The target is an Rhs element Vgr protein from Cytophagales, possibly just one domain of it: MEVGPGSTLILSEQAKKKPALYIGPGAQLVVKKGGTLELQPHTKVTIAGQLIVEEGAHFDRSPLAEVQQLGTDKLRAK

The starting antibody Fv has a heavy chain (HC) and a light chain (LC), each numbered sequentially: VH: QVQLQESGAEVMKPGASVKISCKATGYTFTRNYMEWVKQRPGHGLEWIGEIYPKKQIAYYNEKFKGKATFTADTSSNTAYMQLSSLTSEDSAVYYCARLRIDEFYWGQGTTLTVSS VL: DIELTQSPATLSVTPGDSVSLSCRASQSIKNNLHWYQQKSHESPRLLIKYASQLASGIPSRFSGSGSGTDFTLSINSVETEDFGMYFCQQMTPNSLTFGGGTKLEIK

In silico complex, binder last:
């Protein structure tokens, strides 16, 4: 799964939005250059596979958004 | 390098309002949540809330709703907290902070004294 | 809200002593517990992140342990610059809260 240039994936507790994301074993989420992953407060990402934020991509995350890694080196962001 | 520079100490009378600033350098201001924290002797540290500058969306601790108002000026990379209807309970040091997963940065603090 | 209870409130020691400071959460916060040092008239300084990870530039005499609800900050051979306040802090999706602090003072 990829978030491409000019695209934004948003996790939000607001109505009609997704408050949680699970990246399963062997799965990948790649935020490519110019793409954005936005984690609003009270949301959660669980990473059993991989979450990769490439150089020039954006990871806009509230401290009240949980990023749970199920293992080592599951989150790669610069 | 990341720096958060807060405005200077304030002495205010009860019933007034005050606006505390936090100028951010060394990172992309618009894309990072800014936290505000209150510290009083005997009451420890309390999270007031946060702002997401890109969307100008603020989230408040329920205890501080109606007391604190957050704004952000993305042209000057400056976050603001306004405190209204000041009382002696508002006398404290106020911090801005950038609390990411891997990086925790704090401003130097702004001392507010509310005296009658 | 998740309450963090620190103990003791004050710990009086001589330089060279080894000490442990306790932080207890009212419900499980997994490893989402961070430790700060704060000296008079200064902002908090991060010591330990995620219960046990030493922050950049922090001496190895500091260490953290625990998970779930019970957490410990340890200082092996306290030095004179270590006197001050110590706070635990948690950040979970529902709240961001701090412990009441432990004052480490010279005996």
């Amino acid at each position: 799964m990829e978030v491409g240039p000019g695209s934004t994936l948003i996790l939000s507790e607001q109505a009609k939005k997704k408050p949680a994301l699970y990246i399963g074993p062997g799965a990948q989420l790649v935020v490519k250059k110019g793409g954005t992953l936005e984690l609003q407060p009270h949301t959660k990402v669980t990473i059993a596979g991989q979450l990769i934020v490439e150089e020039g991509a954006h990871f806009d995350r509230s401290p009240l958004a949980e990023v749970q890694q199920l293992g080592t080196d599951k989150l790669r962001a610069k | 390098q990341v720096q958060l520079q807060e405005s200077g100490a304030e002495v205010m009378k009860p019933g007034a309002s005050v606006k505390i600033s936090c100028k951010a350098t060394g990172y992309t201001f618009t894309r990072n949540y800014m936290e505000w924290v209150k510290q009083r002797p005997g009451h420890g540290l309390e999270w007031i809330g946060e702002i997401y500058p890109k969307k100008q969306i603020a989230y408040y601790n329920e205890k501080f709703k109606g007391k604190a108002t957050f704004t952000a000026d993305t042209s000057s990379n400056t976050a603001y907290m306004q405190l209204s209807s000041l009382t002696s309970e508002d006398s404290a040091v106020y911090y801005c902070a950038r609390l990411r997963i891997d990086e925790f940065y704090w401003g130097q603090g702004t001392t507010l004294t509310v005296s009658s | 809200d998740i309450e963090l209870t620190q103990s003791p409130a004050t710990l009086s020691v001589t330089p060279g002593d080894s000490v442990s400071l306790s932080c207890r959460a009212s419900q499980s916060i997994k490893n989402n517990l961070h430790w700060y040092q704060q000296k008079s008239h200064e902002s908090p300084r991060l010591l330990i992140k995620y219960a046990s990870q030493l922050a950049s530039g922090i001496p190895s005499r500091f260490s953290g342990s625990g998970s779930g609800t019970d957490f410990t900050l340890s200082i092996n051979s306290v030095e004179t610059e270590d006197f001050g306040m110590y706070f635990c802090q948690q950040m979970t999706p529902n709240s961001l809260t701090f412990g009441g602090g432990t004052k480490l003072e010279i005996k």

All structures and effects on binding here are computational predictions, not measurements.

## Mutant 1

If you try HC Y52->D, what outcome do you anticipate? A large decline in predicted binding. In CDR-H2, the tyrosine lies against target E38 and D60 and hydrogen-bonds to D60. The mutant cannot be placed reliably on the target, plausibly because aspartate removes the ring and brings negative charge to an acidic patch. The starting design remains the reference, the best so far, on which each mutant is built.

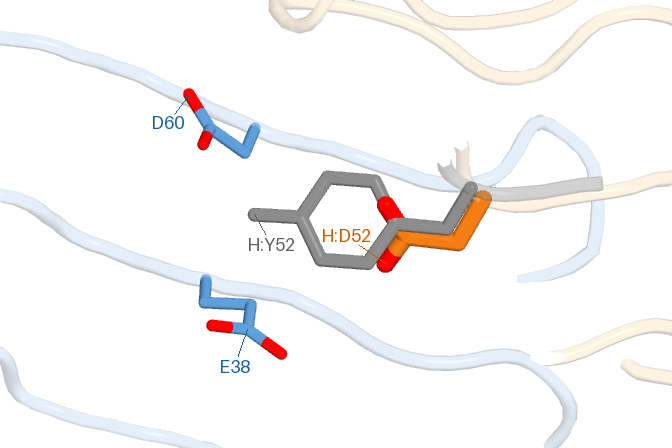
HC Y52->D is overlaid on the earlier pose, with the old side chain gray, the new one orange, and target E38 and D60 blue. Only one of the repeated predictions is pictured each time, with dashes for its possible hydrogen bonds; some don't hold up in repeat predictions, and the text doesn't count them.

## Mutant 2

True or false: with HC R31->F, the binder binds less well than the reference? False; it is predicted to bind better and becomes the reference. This CDR-H1 position gives up a salt bridge to target D60 but still rests against H58 and D60. HC Y52 also gains a hydrogen bond to target E38, which may help offset the loss.

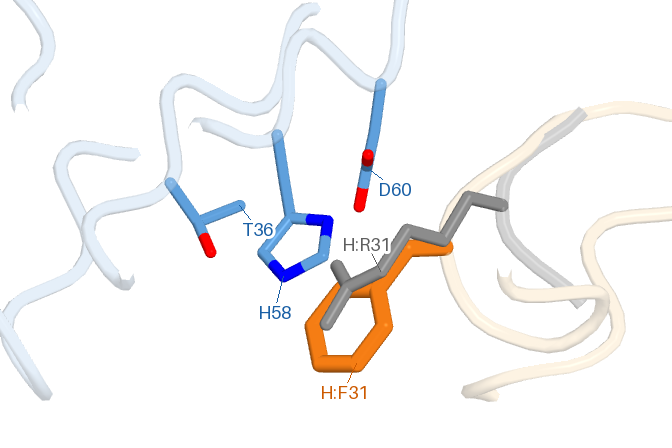
HC R31->F is shown beside target T36, H58 and D60.

## Mutant 3

Can you work out how HC F31->Q and HC I101->M affect recognition? Predicted recognition improves, and both edits enter the reference. Glutamine keeps the packing against target H58 and D60, while its amide adds hydrogen bonds to T36 and H58. In CDR-H3, methionine trades target F59 for R76, retaining V53, L75, A77 and a backbone hydrogen bond to R61. Its flexible chain may suit this largely hydrophobic patch, but neither edit can be credited alone.

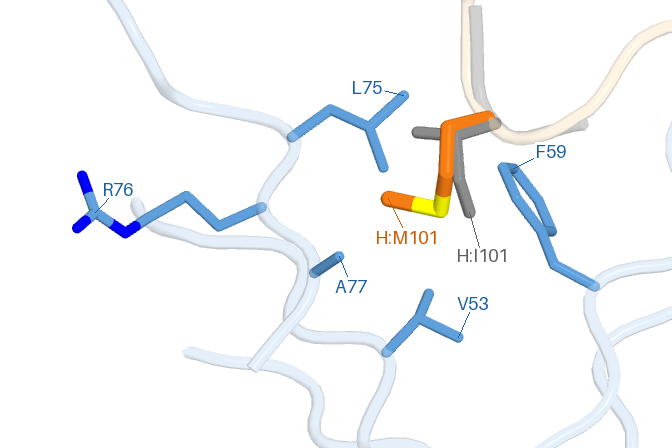
HC I101->M is shown with target V53, F59, L75, R76 and A77.

## Mutant 4

Can HC K55->V with HC L99->Y be regarded as beneficial? No, the pair is predicted to be highly detrimental. Valine forfeits the lysine's salt bridge to target E38. Tyrosine adds a hydrogen bond to target R61 and contact with S62, but HC K54 loses its bridges to E38 and D60, and HC Y52 its bond to E38. The disrupted CDR-H2 network probably outweighs the gains.

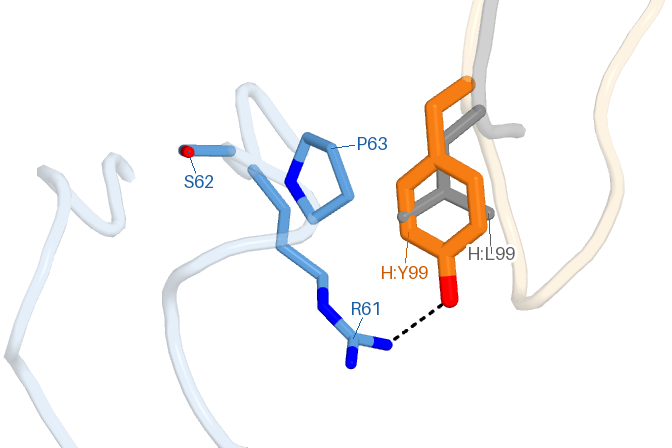
HC L99->Y appears beside target R61, S62 and P63.

## Mutant 5

What do you expect from trying LC L96->T? Modelled binding falls steeply. The CDR-L3 leucine only grazes target P63 and L64, whereas threonine contacts P63 and hydrogen-bonds to its backbone. Elsewhere, however, HC Y52 loses its hydrogen bond to target E38 and HC K54 its bridge to D60. A local gain may thus carry a distant cost.

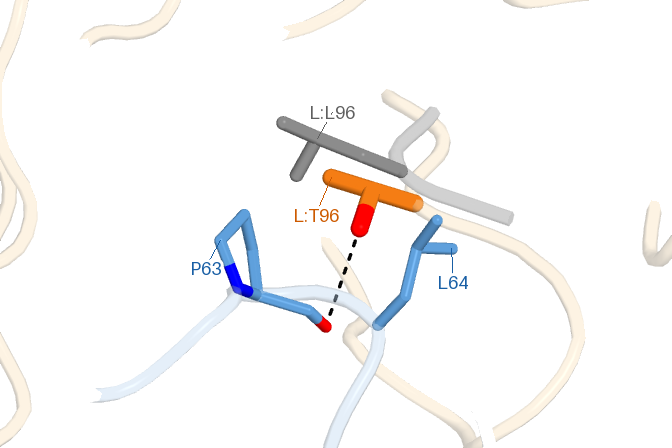
LC L96->T is drawn with target P63 and L64.

## Mutant 6

True or false: HC K54->Y weakens binding relative to the reference? True, predicted binding is much weaker. The CDR-H2 lysine forms salt bridges with target E38 and D60, while tyrosine finds no lasting contact, and HC Y52 also loses its bond to E38. This single edit suggests that the acidic patch needs a positive partner here more than another ring.

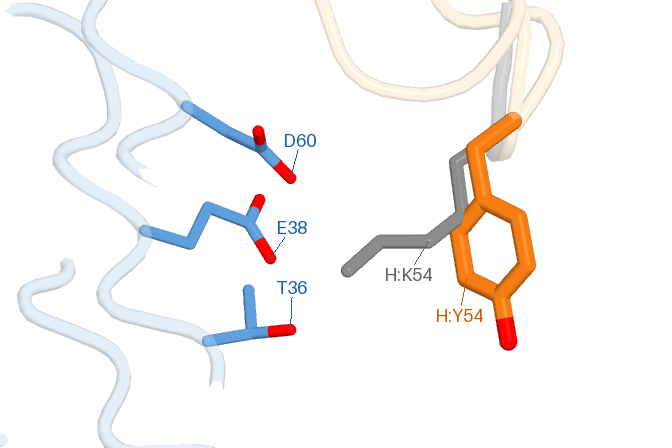
HC K54->Y is shown with target T36, E38 and D60.

## Mutant 7

How do you suppose HC Y52->N and LC Q53->E affect recognition? It suffers badly in the prediction. The small asparagine hardly reaches target E38 and D60, both of which tyrosine packs against and hydrogen-bonds to. In CDR-L2, glutamate turns a faint contact into packing with target T72 and a hydrogen bond to the D73 backbone. The missing tyrosine seems the likelier cause, and neither edit is kept.

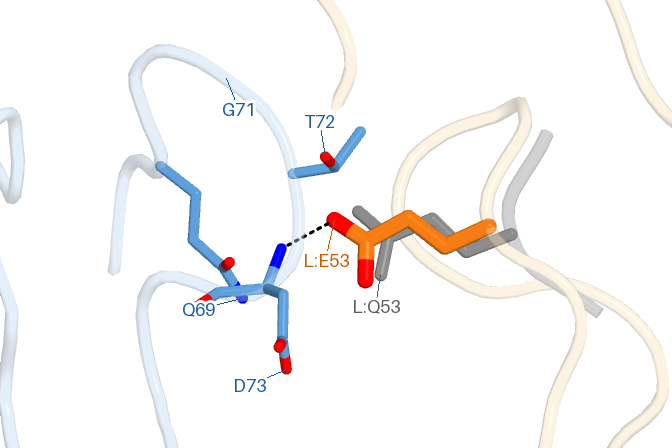
LC Q53->E appears with target Q69, G71, T72 and D73.

## Mutant 8

Do HC Q31->R and LC Q53->T benefit engagement of the target? No, computed engagement is far poorer. Arginine forms a salt bridge to target D60 but lacks glutamine's hydrogen bond to H58; HC T28 also leaves H58, and HC K54 loses its own bridge to D60. Threonine merely skims target T72. Either edit could be responsible, so an added salt bridge is no guarantee of progress.

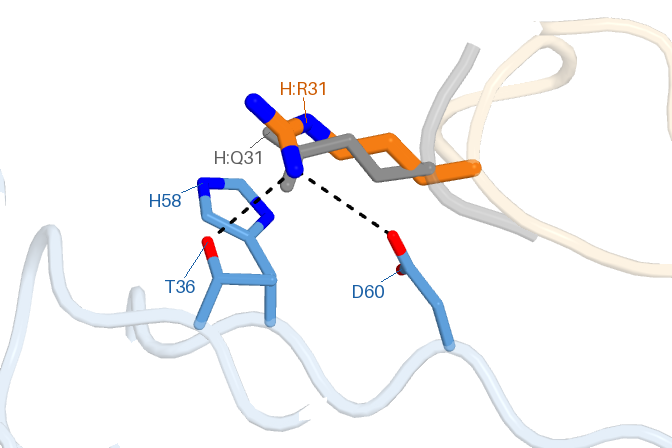
HC Q31->R is drawn beside target T36, H58 and D60.

## Mutant 9

If you combine LC K30->S with LC N94->W, what do you anticipate? A sharp decline in predicted binding. Serine in CDR-L1 removes a like-charge encounter with target K44, but also a salt bridge to E66. Tryptophan in CDR-L3 leans on target H42, which asparagine only brushes. The lost bridge or the added bulk may be to blame.

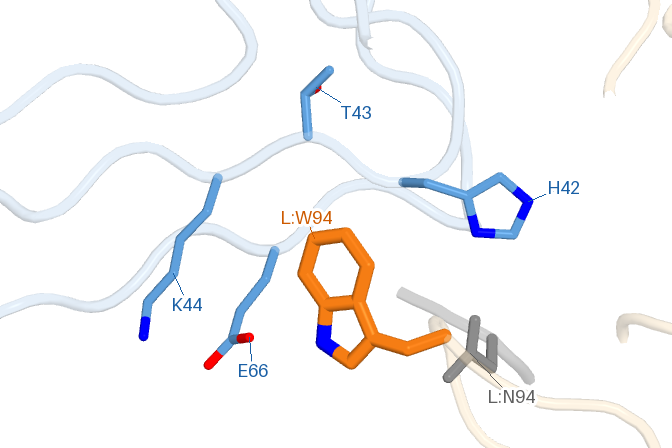
LC N94->W is shown with target H42, T43, K44 and E66.

## Mutant 10

True or false: with LC N31->S and LC N94->G, binding falls below the reference? True, and by a wide predicted margin. Both asparagines make only light contact. Serine has no steady partner, while glycine forms a backbone hydrogen bond with target L64. Across the interface, HC K54 loses its bridges to target E38 and D60, which may matter more than either local change.

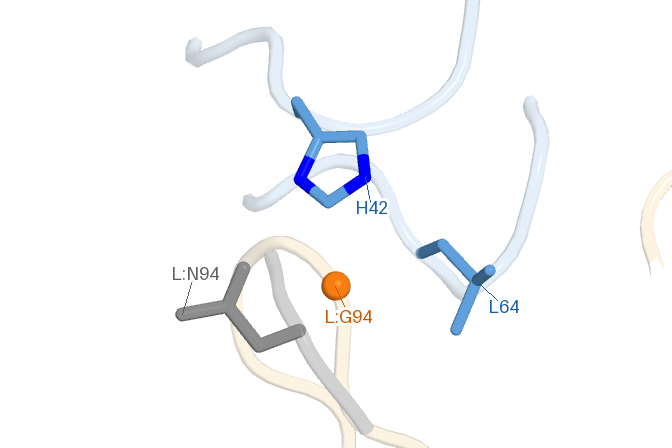
LC N94->G appears beside target H42 and L64.

## Mutant 11

Can you tell what HC K55->R and LC Q53->E do to recognition? Modelled recognition improves, making this mutant the reference. Arginine preserves the salt bridge to target E38, and glutamate hydrogen-bonds to the backbone of D73, which glutamine scarcely reaches. LC L96 also settles against target P63, although HC K54 loses its bridge to D60. Keeping the positive charge while adding a light-chain bond may explain the gain, but the edits' shares are unknown.

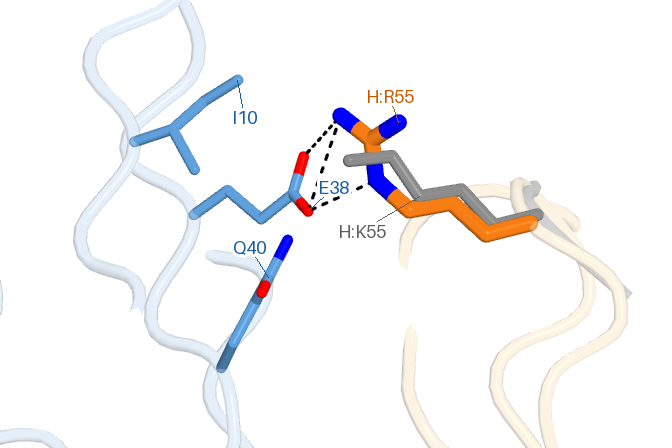
HC K55->R is drawn with target I10, E38 and Q40.

## Mutant 12

Can HC E50->R with HC Y52->S count as beneficial? No, the predicted effect is severely detrimental. In the reference, the glutamate hydrogen-bonds to target S62 and the tyrosine to E38 and D60. The mutant has no dependable placement, so its contacts cannot be read. Losing the ring again is a plausible cause, as is the charge reversal nearby.

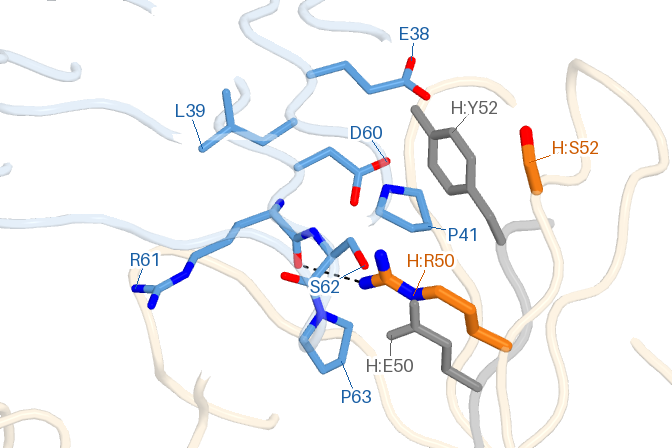
HC E50->R and HC Y52->S are shown with target E38, L39, P41 and D60 through P63.

## Mutant 13

What do you foresee if you try HC Y33->T and HC R55->Q? A large drop in computed binding. The CDR-H1 tyrosine spans target P41, D60, R61 and S62, and the arginine pairs with E38; neither replacement holds a stable contact. The binder shifts, and HC Q31 loses contacts with target T36, H58 and D60. Removing a broad ring and a charge together probably unseats it.

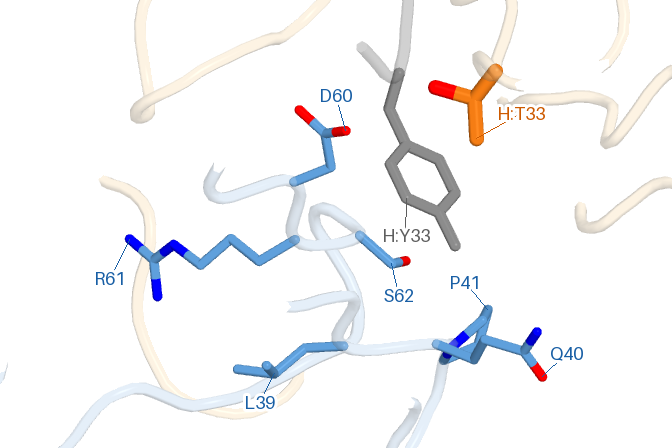
HC Y33->T appears with target L39, Q40, P41, D60, R61 and S62.

## Mutant 14

True or false: LC N32->S binds less well than the reference? False; it is predicted to bind about as well, and the reference stays unchanged. The shorter serine drops a hydrogen bond to target Q68, as does neighbouring LC N31. These CDR-L1 bonds appear dispensable, perhaps because water can replace them.

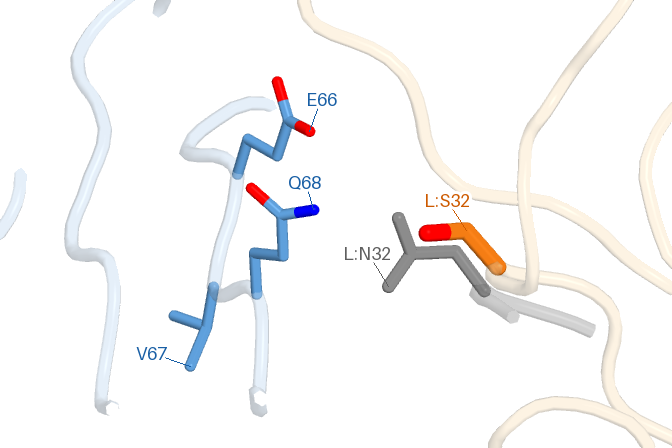
LC N32->S is drawn beside target E66, V67 and Q68.

## Mutant 15

How do you think HC D102->E affects recognition? Predicted recognition looks essentially the same, so the edit is not kept. The CDR-H3 aspartate has only marginal contacts, while the longer glutamate forms a salt bridge with target R61 and rests against L75. HC M101, however, loses its backbone hydrogen bond to R61, so gain and loss may cancel.

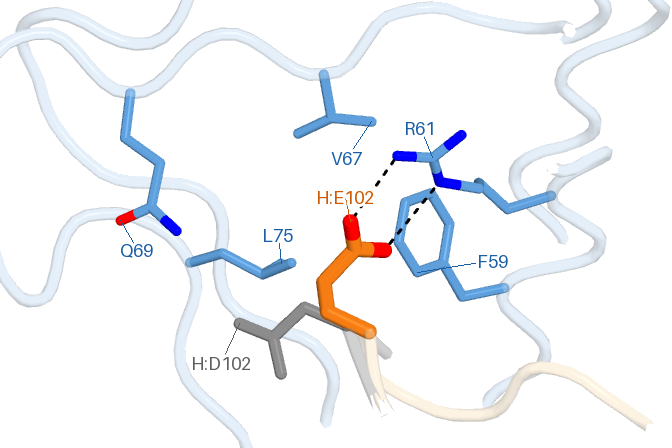
HC D102->E is shown with target F59, R61, V67, Q69 and L75.

## Mutant 16

Is HC Y59->F together with HC L99->V beneficial for engagement? No, modelled engagement is much worse, and the reference stands. Phenylalanine keeps the contact with target P41. The shorter valine still touches target P63 but no longer R61, which may leave the packing incomplete. A role for the missing tyrosine hydroxyl cannot be excluded.

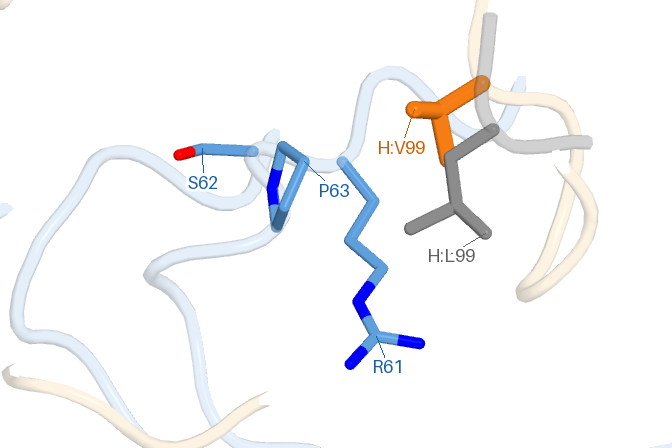
HC L99->V appears beside target R61, S62 and P63.

## What the target wants

The best design is mutant 11, predicted to bind far better than the start. It carries HC R31->Q, HC K55->R, HC I101->M and LC Q53->E.

Its sequence is: VH: QVQLQESGAEVMKPGASVKISCKATGYTFTQNYMEWVKQRPGHGLEWIGEIYPKRQIAYYNEKFKGKATFTADTSSNTAYMQLSSLTSEDSAVYYCARLRMDEFYWGQGTTLTVSS VL: DIELTQSPATLSVTPGDSVSLSCRASQSIKNNLHWYQQKSHESPRLLIKYASELASGIPSRFSGSGSGTDFTLSINSVETEDFGMYFCQQMTPNSLTFGGGTKLEIK

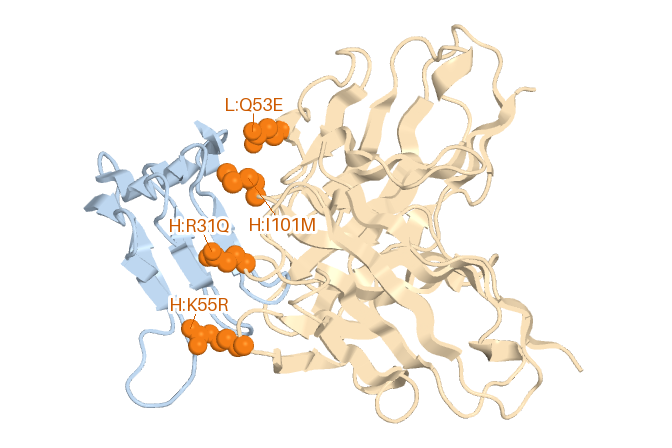
The final complex shows the target in pale blue and the binder in pale orange, with side chains that differ from the start as orange spheres.

Above all, the predictions favor meeting target E38 and D60 with a hydrogen-bonding ring at HC Y52 and positive charges at HC K54 and HC R55. Every mutant that removes one of these features fares far worse, though often alongside another edit. Nearby, they favor a neutral amide at HC Q31 for target T36 and H58.

Around target P41 and R61 through L64, they favor keeping the rings of HC Y33, HC W47 and HC Y59, the hydrogen bond from HC E50, and the nonpolar reach of HC L99. Hydrophobic HC M101 covers target V53, L75 and A77, while LC E53 accepts a hydrogen bond from the backbone of target D73. The support for each retained edit comes from paired changes.

The predictions argue against placing negative charge at the acidic patch, shrinking the main packing residues, or adding a local contact at the expense of the CDR-H2 network. Even lightly engaged positions such as LC L96 call for caution.